# Nanobody design against UPF0201 protein KBH31_01360

Target, UPF0201 protein KBH31_01360 from Methanomassiliicoccales: MIVTAKARVFPTEDGEKVRRALLNIFPTAETAYDGDALVATARDLDRFREVLRNHRILDSARAVLLRGLSEDGLRFQLNKQAAFVGKVSFVEGGAPLGAIEVLVADDALEALIDDVAPRTVDGEVP

Starting nanobody (VHH): QVQLQESGGGLVQPGGSLRLSCTASESISSFIFVGWYRQISGKERELVARINVRYGFEDYSDSVKGRFTITRDNTKNTVYLQMNSLKRGDTAVYYCNALVYVSKRLRSIWGQGTQVTVSS

Predicted complex (target, then binder):
């Protein structure tokens, strides 16, 4: 599994706050600039999985993740400000100061989605 | 190797209806998504409608919501697109698409396309 999270750092933004947003969700990541963007690379989704479960958003997250499957792998976008405070909020259609664009490469992406955002029964993980 | 074959395209007047069919050479129960994209002349290929095979939810582009309906018949390995209230802007080549695992990698498999023309 390889996780790549990329966020553009606009001139009006503090790059260290953007780095913190990435590391809050992907704390095992190595970060580096690629032009005007910070790129976080990790090999796990452990914190992301934990945040989804703690915030009781598993059903909506599951739907977003399943819709993000393509030949490229699993793609989704996260809100930068939510990530800065350690929360996961999915973005569709973009944001004024950009989003965190996440790409996950794995050989069993549906099983990974089942682990990260399992189906719930009456709001609980079975 | 998975193969997809479309049928049902043609010429229709505005307000009319067509039903597209897409038959797969293998069981569609093993697919992730199956559905329809279109390419309007001079534009990039865009999603029209798809079904997630395992969970059954459907995605439609905003431009076709309420007018187009995707359905499937697993016993025939066939996916249908019912297109109602057709508009001139729906004129395009319509492609069947399946997202499947091939050798542990996700692959898009495309049909050859079928022309839909909405003109008076």
């Amino acid at each position: 599994m390889i996780v790549t999270a990329k966020a553009r750092v606009f001139p009006t933004e503090d790059g260290e706050k953007v780095r913190r947003a990435l590391l809050n969700i992907f704390p095992t990541a190595e970060t580096a600039y690629d032009g005007d963007a910070l790129v976080a690379t990790a090999r796990d989704l452990d914190r992301f999985r934990e945040v989804l479960r703690n915030h009781r958003i598993l059903d909506s997250a599951r739907a977003v993740l399943l819709r993000g499957l393509s030949e490229d792998g699993l793609r989704f976008q996260l809100n930068k400000q939510a990530a800065f405070v350690g929360k996961v909020s999915f973005v569709e259609g973009g944001a004024p100061l950009g989003a965190i664009e996440v790409l996950v490469a794995d050989d069993a992406l549906e099983a990974l989605i089942d682990d990260v955002a399992p189906r719930t029964v009456d709001g609980e993980v079975p | 190797q998975v193969q997809l074959q479309e049928s049902g395209g043609g010429l229709v007047q505005p307000g009319g209806s067509l039903r597209l069919s897409c038959t797969a050479s293998e069981s569609i129960s093993s697919f992730i998504f199956v559905g329809w994209y279109r390419q309007i002349s001079g534009k990039e290929r865009e999603l029209v409608a798809r079904i997630n095979v395992r969970y059954g939810f459907e995605d439609y582009s905003d431009s076709v919501k309420g007018r187009f309906t995707i359905t499937r018949d697993n016993t025939k390995n066939t996916v249908y697109l019912q297109m109602n209230s057709l508009k001139r802007g729906d004129t395009a080549v319509y492609y069947c698409n399946a997202l499947v695992y091939v050798s542990k990698r996700l692959r898009s498999i495309w049909g050859q396309g079928t022309q839909v023309t909405v003109s008076s």

The site on the target includes helical residues R62, A63, L66 and R67, the loop that follows them (L69 to G73), and a largely acidic stretch from D106 to D114, with R119 nearby. At the start, the binder's CDR2 faces the R62–R67 helix, CDR3 meets the loops around E71 and D107, and CDR1 touches L66 and E110. Numbering is sequential along each chain.

All structures and binding effects here are model predictions, and experiments might show something different.

## The tyrosines of CDR2 and CDR3

The first variant combines Y55I and K104G. Binder Y55 hydrogen-bonds to target R62 and D114 and lies against R62, L66 and R119, while binder K104 rests on target D107. With both replacements in place, the binder is predicted to fall far short of the starting design, which remains the working design. No reliable pose emerges. Isoleucine cannot make the tyrosine's hydrogen bonds and glycine may loosen CDR3, so either could be responsible.

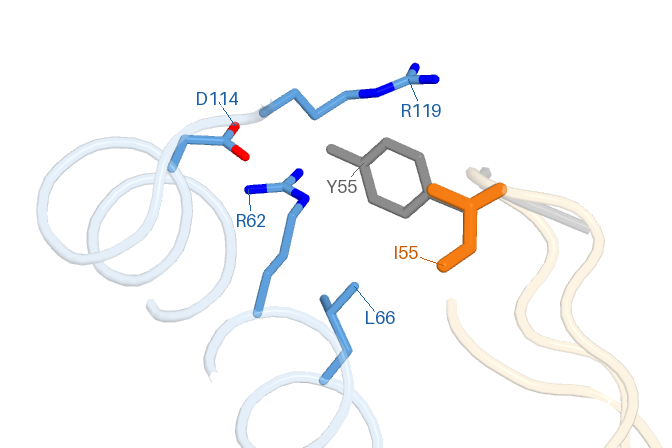
Y55I laid onto the earlier design's pose, with the old side chain gray, the new one orange and target R62, L66, D114 and R119 blue. Each close-up shows one of several predicted models, with close polar atoms joined by dashes; some don't hold up in repeat predictions, and the text doesn't count them.

Y101F and L106I both alter CDR3. Binder Y101 contacts target D107 and hydrogen-bonds to the L109 backbone, and binder L106 lies on target S70 and E71. The predicted outcome is a loss of affinity. The binding pose is uncertain, but the missing hydroxyl at 101 or the altered branching at 106 could account for it.

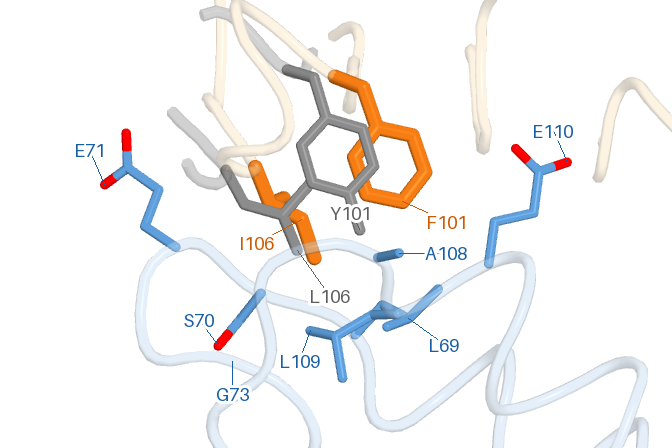
L106I and Y101F, with target L69, S70, E71, G73, A108, L109 and E110.

Y55T is paired with K104G, again replacing the tyrosine beside target R62 and D114 and the lysine on target D107. Modelled binding declines steeply, and the binder cannot be placed with confidence. Threonine may be too short to reach the tyrosine's partners, although K104G, shared with the first variant, could explain both results.

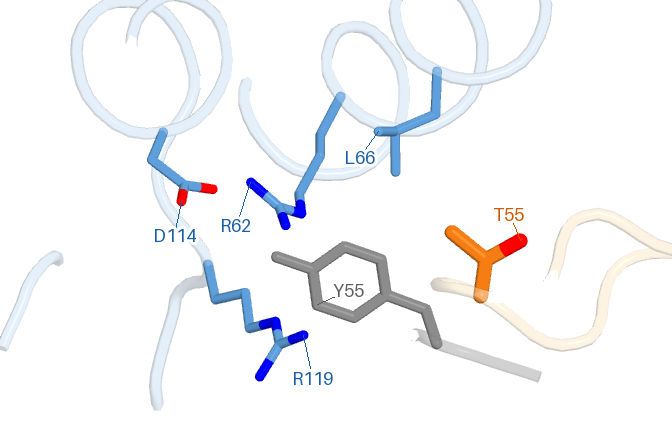
Y55T, with target R62, L66, D114 and R119.

Y55Q replaces the same tyrosine on its own, amid target R62, L66, D114 and R119. With it in place, the binder is predicted to outperform the working design, and Y55Q is carried forward. Q55 hydrogen-bonds to target R62 and R119, suggesting that a flexible, neutral amide suits these arginines and that a ring is unnecessary. The gain comes even though binder R54 now sits near the like charge of target R62.

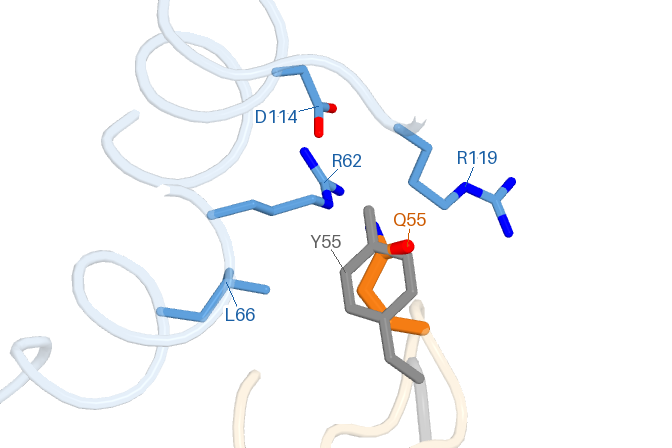
Y55Q, with target R62, L66, D114 and R119.

## CDR2 along the helix, and its neighbours

N52V replaces a CDR2 asparagine that only grazes target L66 and E110. The prediction is lower affinity, so the replacement is dropped. V52 does settle against target L66, but an added hydrophobic contact need not help: a β-branched side chain may fit this part of the loop poorly.

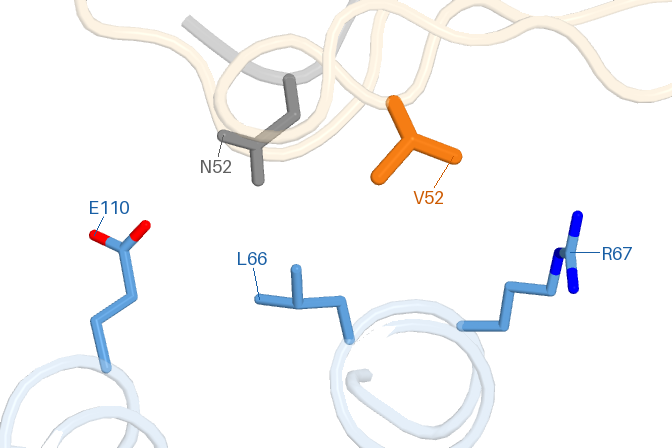
N52V, with target L66, R67 and E110.

N52G removes that lightly engaged side chain, while Y101R replaces the tyrosine that touches target D107 and A108 and bonds to the L109 backbone. Computed binding improves, and both enter the working design. G52 has no lasting target contact, and R101 forms a salt bridge with target E110. Binder F33 moves from target L66 to L69, binder F57 also leaves L66, and binder R54 loses its salt bridge to target D114. The new charge pair or extra room at 52 may outweigh those losses, but the two are not separated.

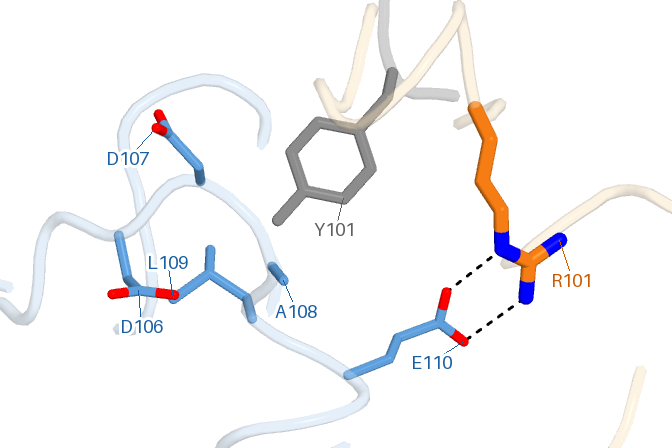
Y101R, with target D106, D107, A108, L109 and E110.

I32V shortens the CDR1 residue lying against target E110, and R50F replaces the CDR2 arginine that hydrogen-bonds to the backbone of target R67. This binder is expected to underperform the working design by a wide margin, and it has no dependable pose. A phenylalanine side chain cannot supply that bond, which is a plausible cause, though thinner packing at 32 may contribute.

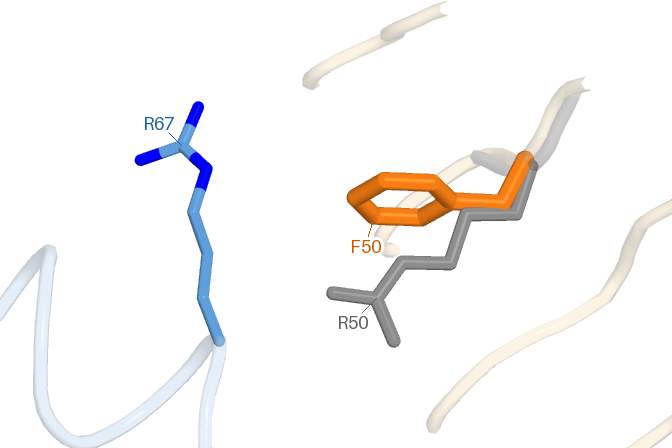
R50F laid onto the earlier design's pose, with target R67.

G56E adds a side chain at a CDR2 position with no stable target contact, and R101Y puts tyrosine back in place of the arginine paired with target E110. The predicted outcome is a gain of affinity, and both are kept. The pose shifts: E56 forms a salt bridge with target R119, while Y101 bonds to the backbone of target D106 and L109 and lies against D107 and A108.

Elsewhere, binder F33 trades target R67 for L66, and binder R50 and Q55 gain hydrogen bonds to the target's L69 backbone and R62, respectively. Binder D59 loses its salt bridge to target R67, and binder L106 leaves target L69. The new polar contacts probably help together, so this variant does not establish that tyrosine alone beats arginine.

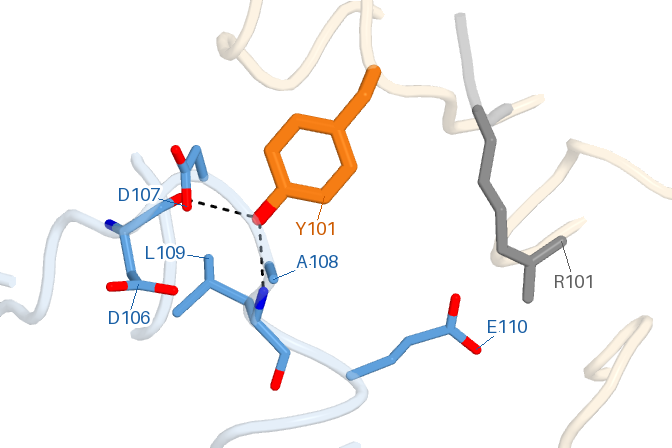
R101Y, with target D106, D107, A108, L109 and E110.

F57W enlarges the CDR2 ring that sits on target A63, L66 and R67. The result is a sharp decline in predicted binding, and F57 stays. No trustworthy pose is found. As this is the only replacement, a likely reading is that tryptophan is too bulky for the space against the helix.

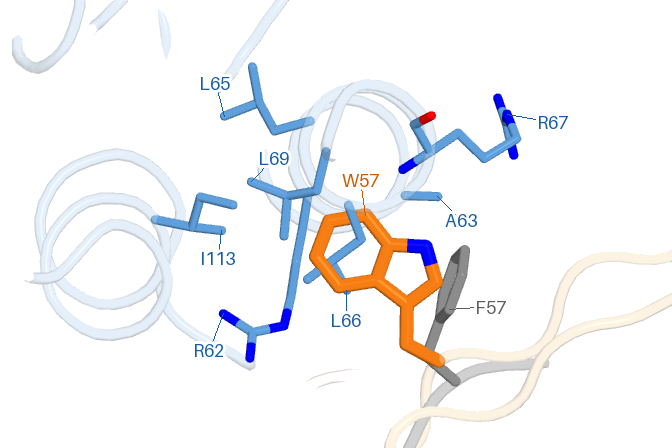
F57W laid onto the earlier design's pose, with target R62, A63, L65, L66, R67, L69 and I113.

V34I alters a CDR1 residue that makes no regular contact with the target, and R54K replaces the CDR2 arginine now in a salt bridge with target E110. With these in place, the binder is predicted to trail the working design. I34 likewise stays off the target, and K54 only brushes E110. Binder R50 loses its bond to the target L69 backbone, and binder L106 leaves target L109. Lysine keeps the charge but may lack the reach and geometry of arginine.

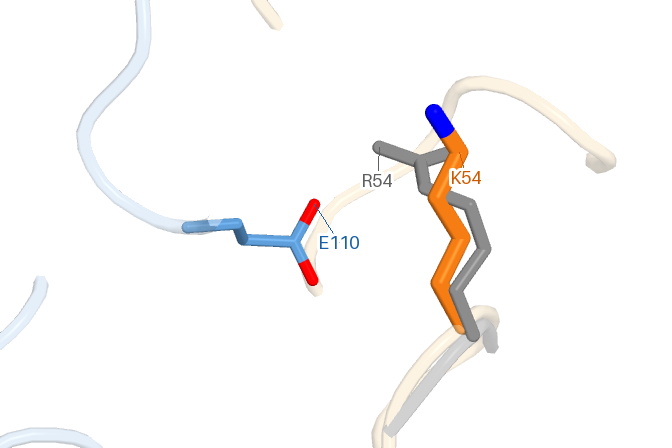
R54K, with target E110.

## CDR3 on the loop around target E71

L99R and S108P both lie in CDR3. Binder L99 covers target L69, S70 and E71, while binder S108 touches E71 and hydrogen-bonds to it through the backbone. The predicted outcome is a large loss of affinity, with the pose left unresolved. Proline lacks an amide hydrogen and constrains the chain, so it may break that bond. Arginine may also fit badly where leucine packed, despite the nearby acid.

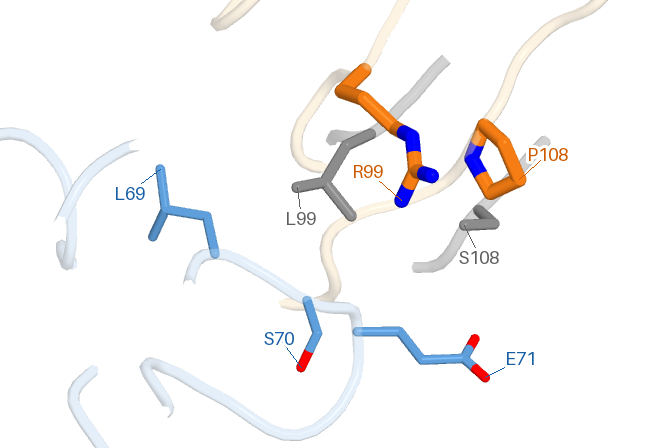
L99R and S108P, with target L69, S70 and E71.

I32R and S108H replace the isoleucine against target E110 and the serine against target E71. Modelled binding falls markedly. R32 nevertheless forms a salt bridge with E110 and touches target L69, and H108 keeps the serine's contacts. Binder E56 and D59 gain salt bridges to target R62 and R67, and binder L106 reaches target L69. However, binder F33 leaves target L66, and the hydrogen bonds from binder R50 to the target L69 backbone and from binder Q55 to target R62 disappear. Extra charge pairs seem a poor exchange for these contacts.

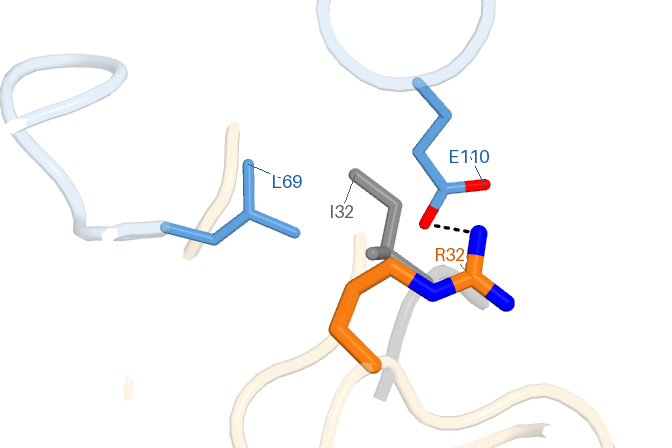
I32R, with target L69 and E110.

Y101I replaces the tyrosine bonded to the backbone of target D106 and L109, and L106F replaces the leucine spanning target S70, E71, G73 and L109. The binder is predicted to perform far below the working design. I101 makes only glancing contact with target E110, while F106 lies on target L69, S70 and L109. Binder R50, Q55 and L99 lose their respective contacts with target L69, E110 and E71. Losing the tyrosine's bonds probably matters, and the larger ring at 106 may displace its neighbours.

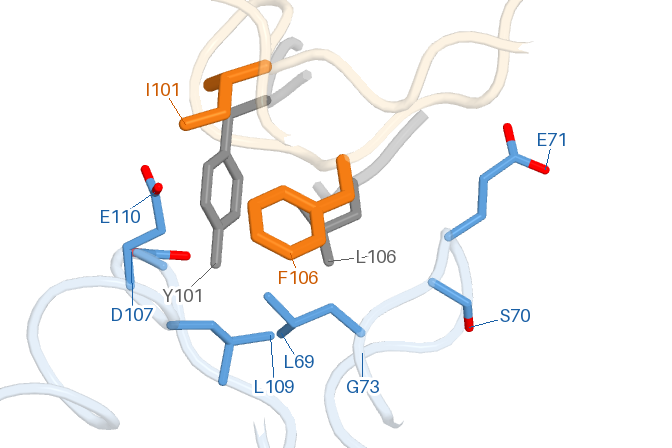
L106F and Y101I, with target L69, S70, E71, G73, D107, L109 and E110.

Q55K replaces the glutamine that bonds to target R62 and E110 and touches L66, while L106R replaces the leucine on the target's E71 loop. The prediction is weaker affinity, and neither is kept. K55 forms a salt bridge with target D114 but brings a positive charge close to R62. R106 bonds to the backbone of target S70 and D106 and touches L109. Binder F33 leaves target L66, and binder R50 and Y101 lose their respective bonds to target L69 and D106. Repulsion at 55 and competition for the D106 backbone are both plausible causes.

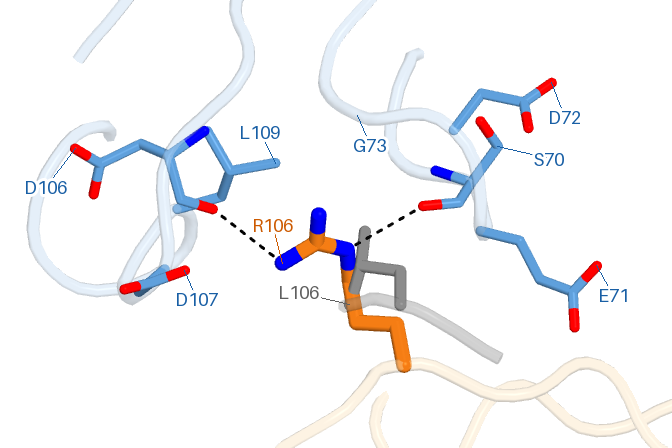
L106R, with target S70, E71, D72, G73, D106, D107 and L109.

## The CDR2 loop and the rings at 33 and 101

G52A and V53T change two CDR2 residues, neither in steady contact with the target. Predicted binding improves, and both join the working design. A52 and T53 do not engage the target either, while binder Q55 loses its bond to target E110 and binder L106 leaves target L109. The contacts do not explain the gain; an effect on loop shape is one possibility.

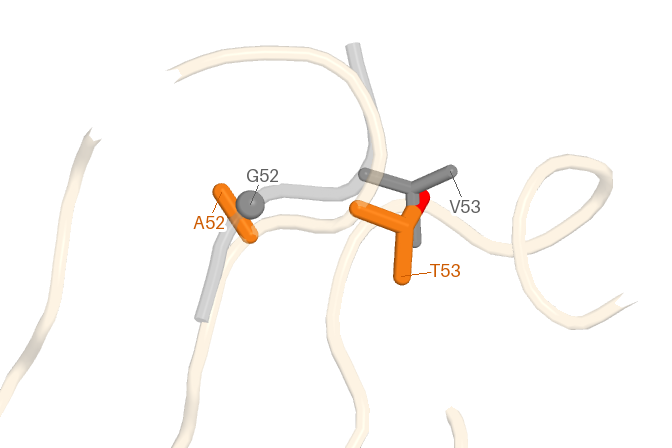
G52A and V53T, with no target residue close enough to be drawn.

F33L replaces the CDR1 ring on target L66 and L69, and Y101H replaces the tyrosine that lies on target D107 and A108 and bonds to the D106 and L109 backbone. With this pair, the binder is expected to bind far more weakly than the working design. L33 retains only L69. H101 bonds to the D107 backbone and touches A108, and binder L106 regains target L109. Each smaller side chain seems to span less of the site, though their shares of the loss are unknown.

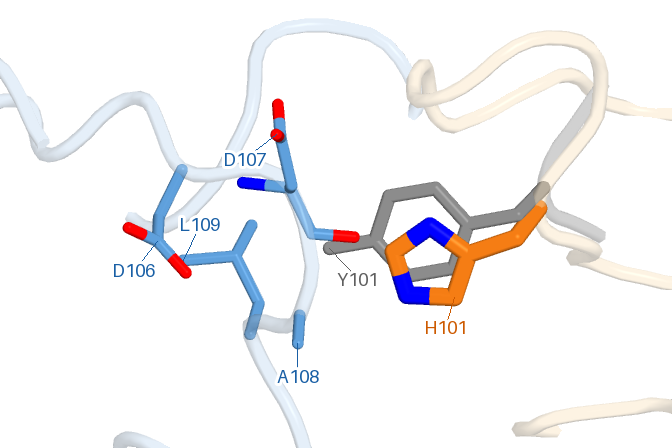
Y101H, with target D106, D107, A108 and L109.

## The whole interface

The best design overall carries N52A, V53T, Y55Q and G56E, with position 101 back at tyrosine. It is predicted to bind far better than the start, and its interface is modelled with confidence.

Its sequence: QVQLQESGGGLVQPGGSLRLSCTASESISSFIFVGWYRQISGKERELVARIATRQEFEDYSDSVKGRFTITRDNTKNTVYLQMNSLKRGDTAVYYCNALVYVSKRLRSIWGQGTQVTVSS

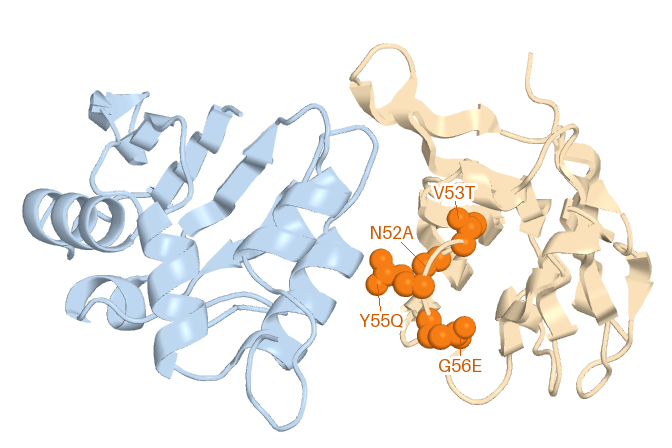
The whole final complex, with the target pale blue, the binder pale orange and side chains that differ from the start as orange spheres.

The predictions favor closely fitted hydrophobic side chains along the target's helix and adjoining loop: binder F57 on A63, L66 and R67, binder F33 on L66 and L69, and binder L99 and L106 around S70 and E71. They also favor hydrogen bonds involving backbone, from binder R50 to target R67 and L69, binder Y101 to target D106 and L109, and binder S108 to target E71. Arginine at 101 also appears in an improved variant.

Among the charged target residues, the favored arrangement puts neutral, polar binder Q55 beside R62, binder I32 and R54 at E110, and binder K104 on D107. Binder E56 pairs with target R119 when introduced, although that bridge is not among the final design's main contacts. Small residues at binder position 52 accompany predicted gains.

The clearest things to avoid are tryptophan at 57 and valine at 52, each tested alone. Paired replacements argue less directly against β-branched or positive residues at 55, glycine at 104, proline at 108, and giving up R50, F33 or either CDR3 leucine. Added salt bridges do not raise predicted affinity in variants that also lose the R50 bond to the target L69 backbone and the F33 contact with target L66.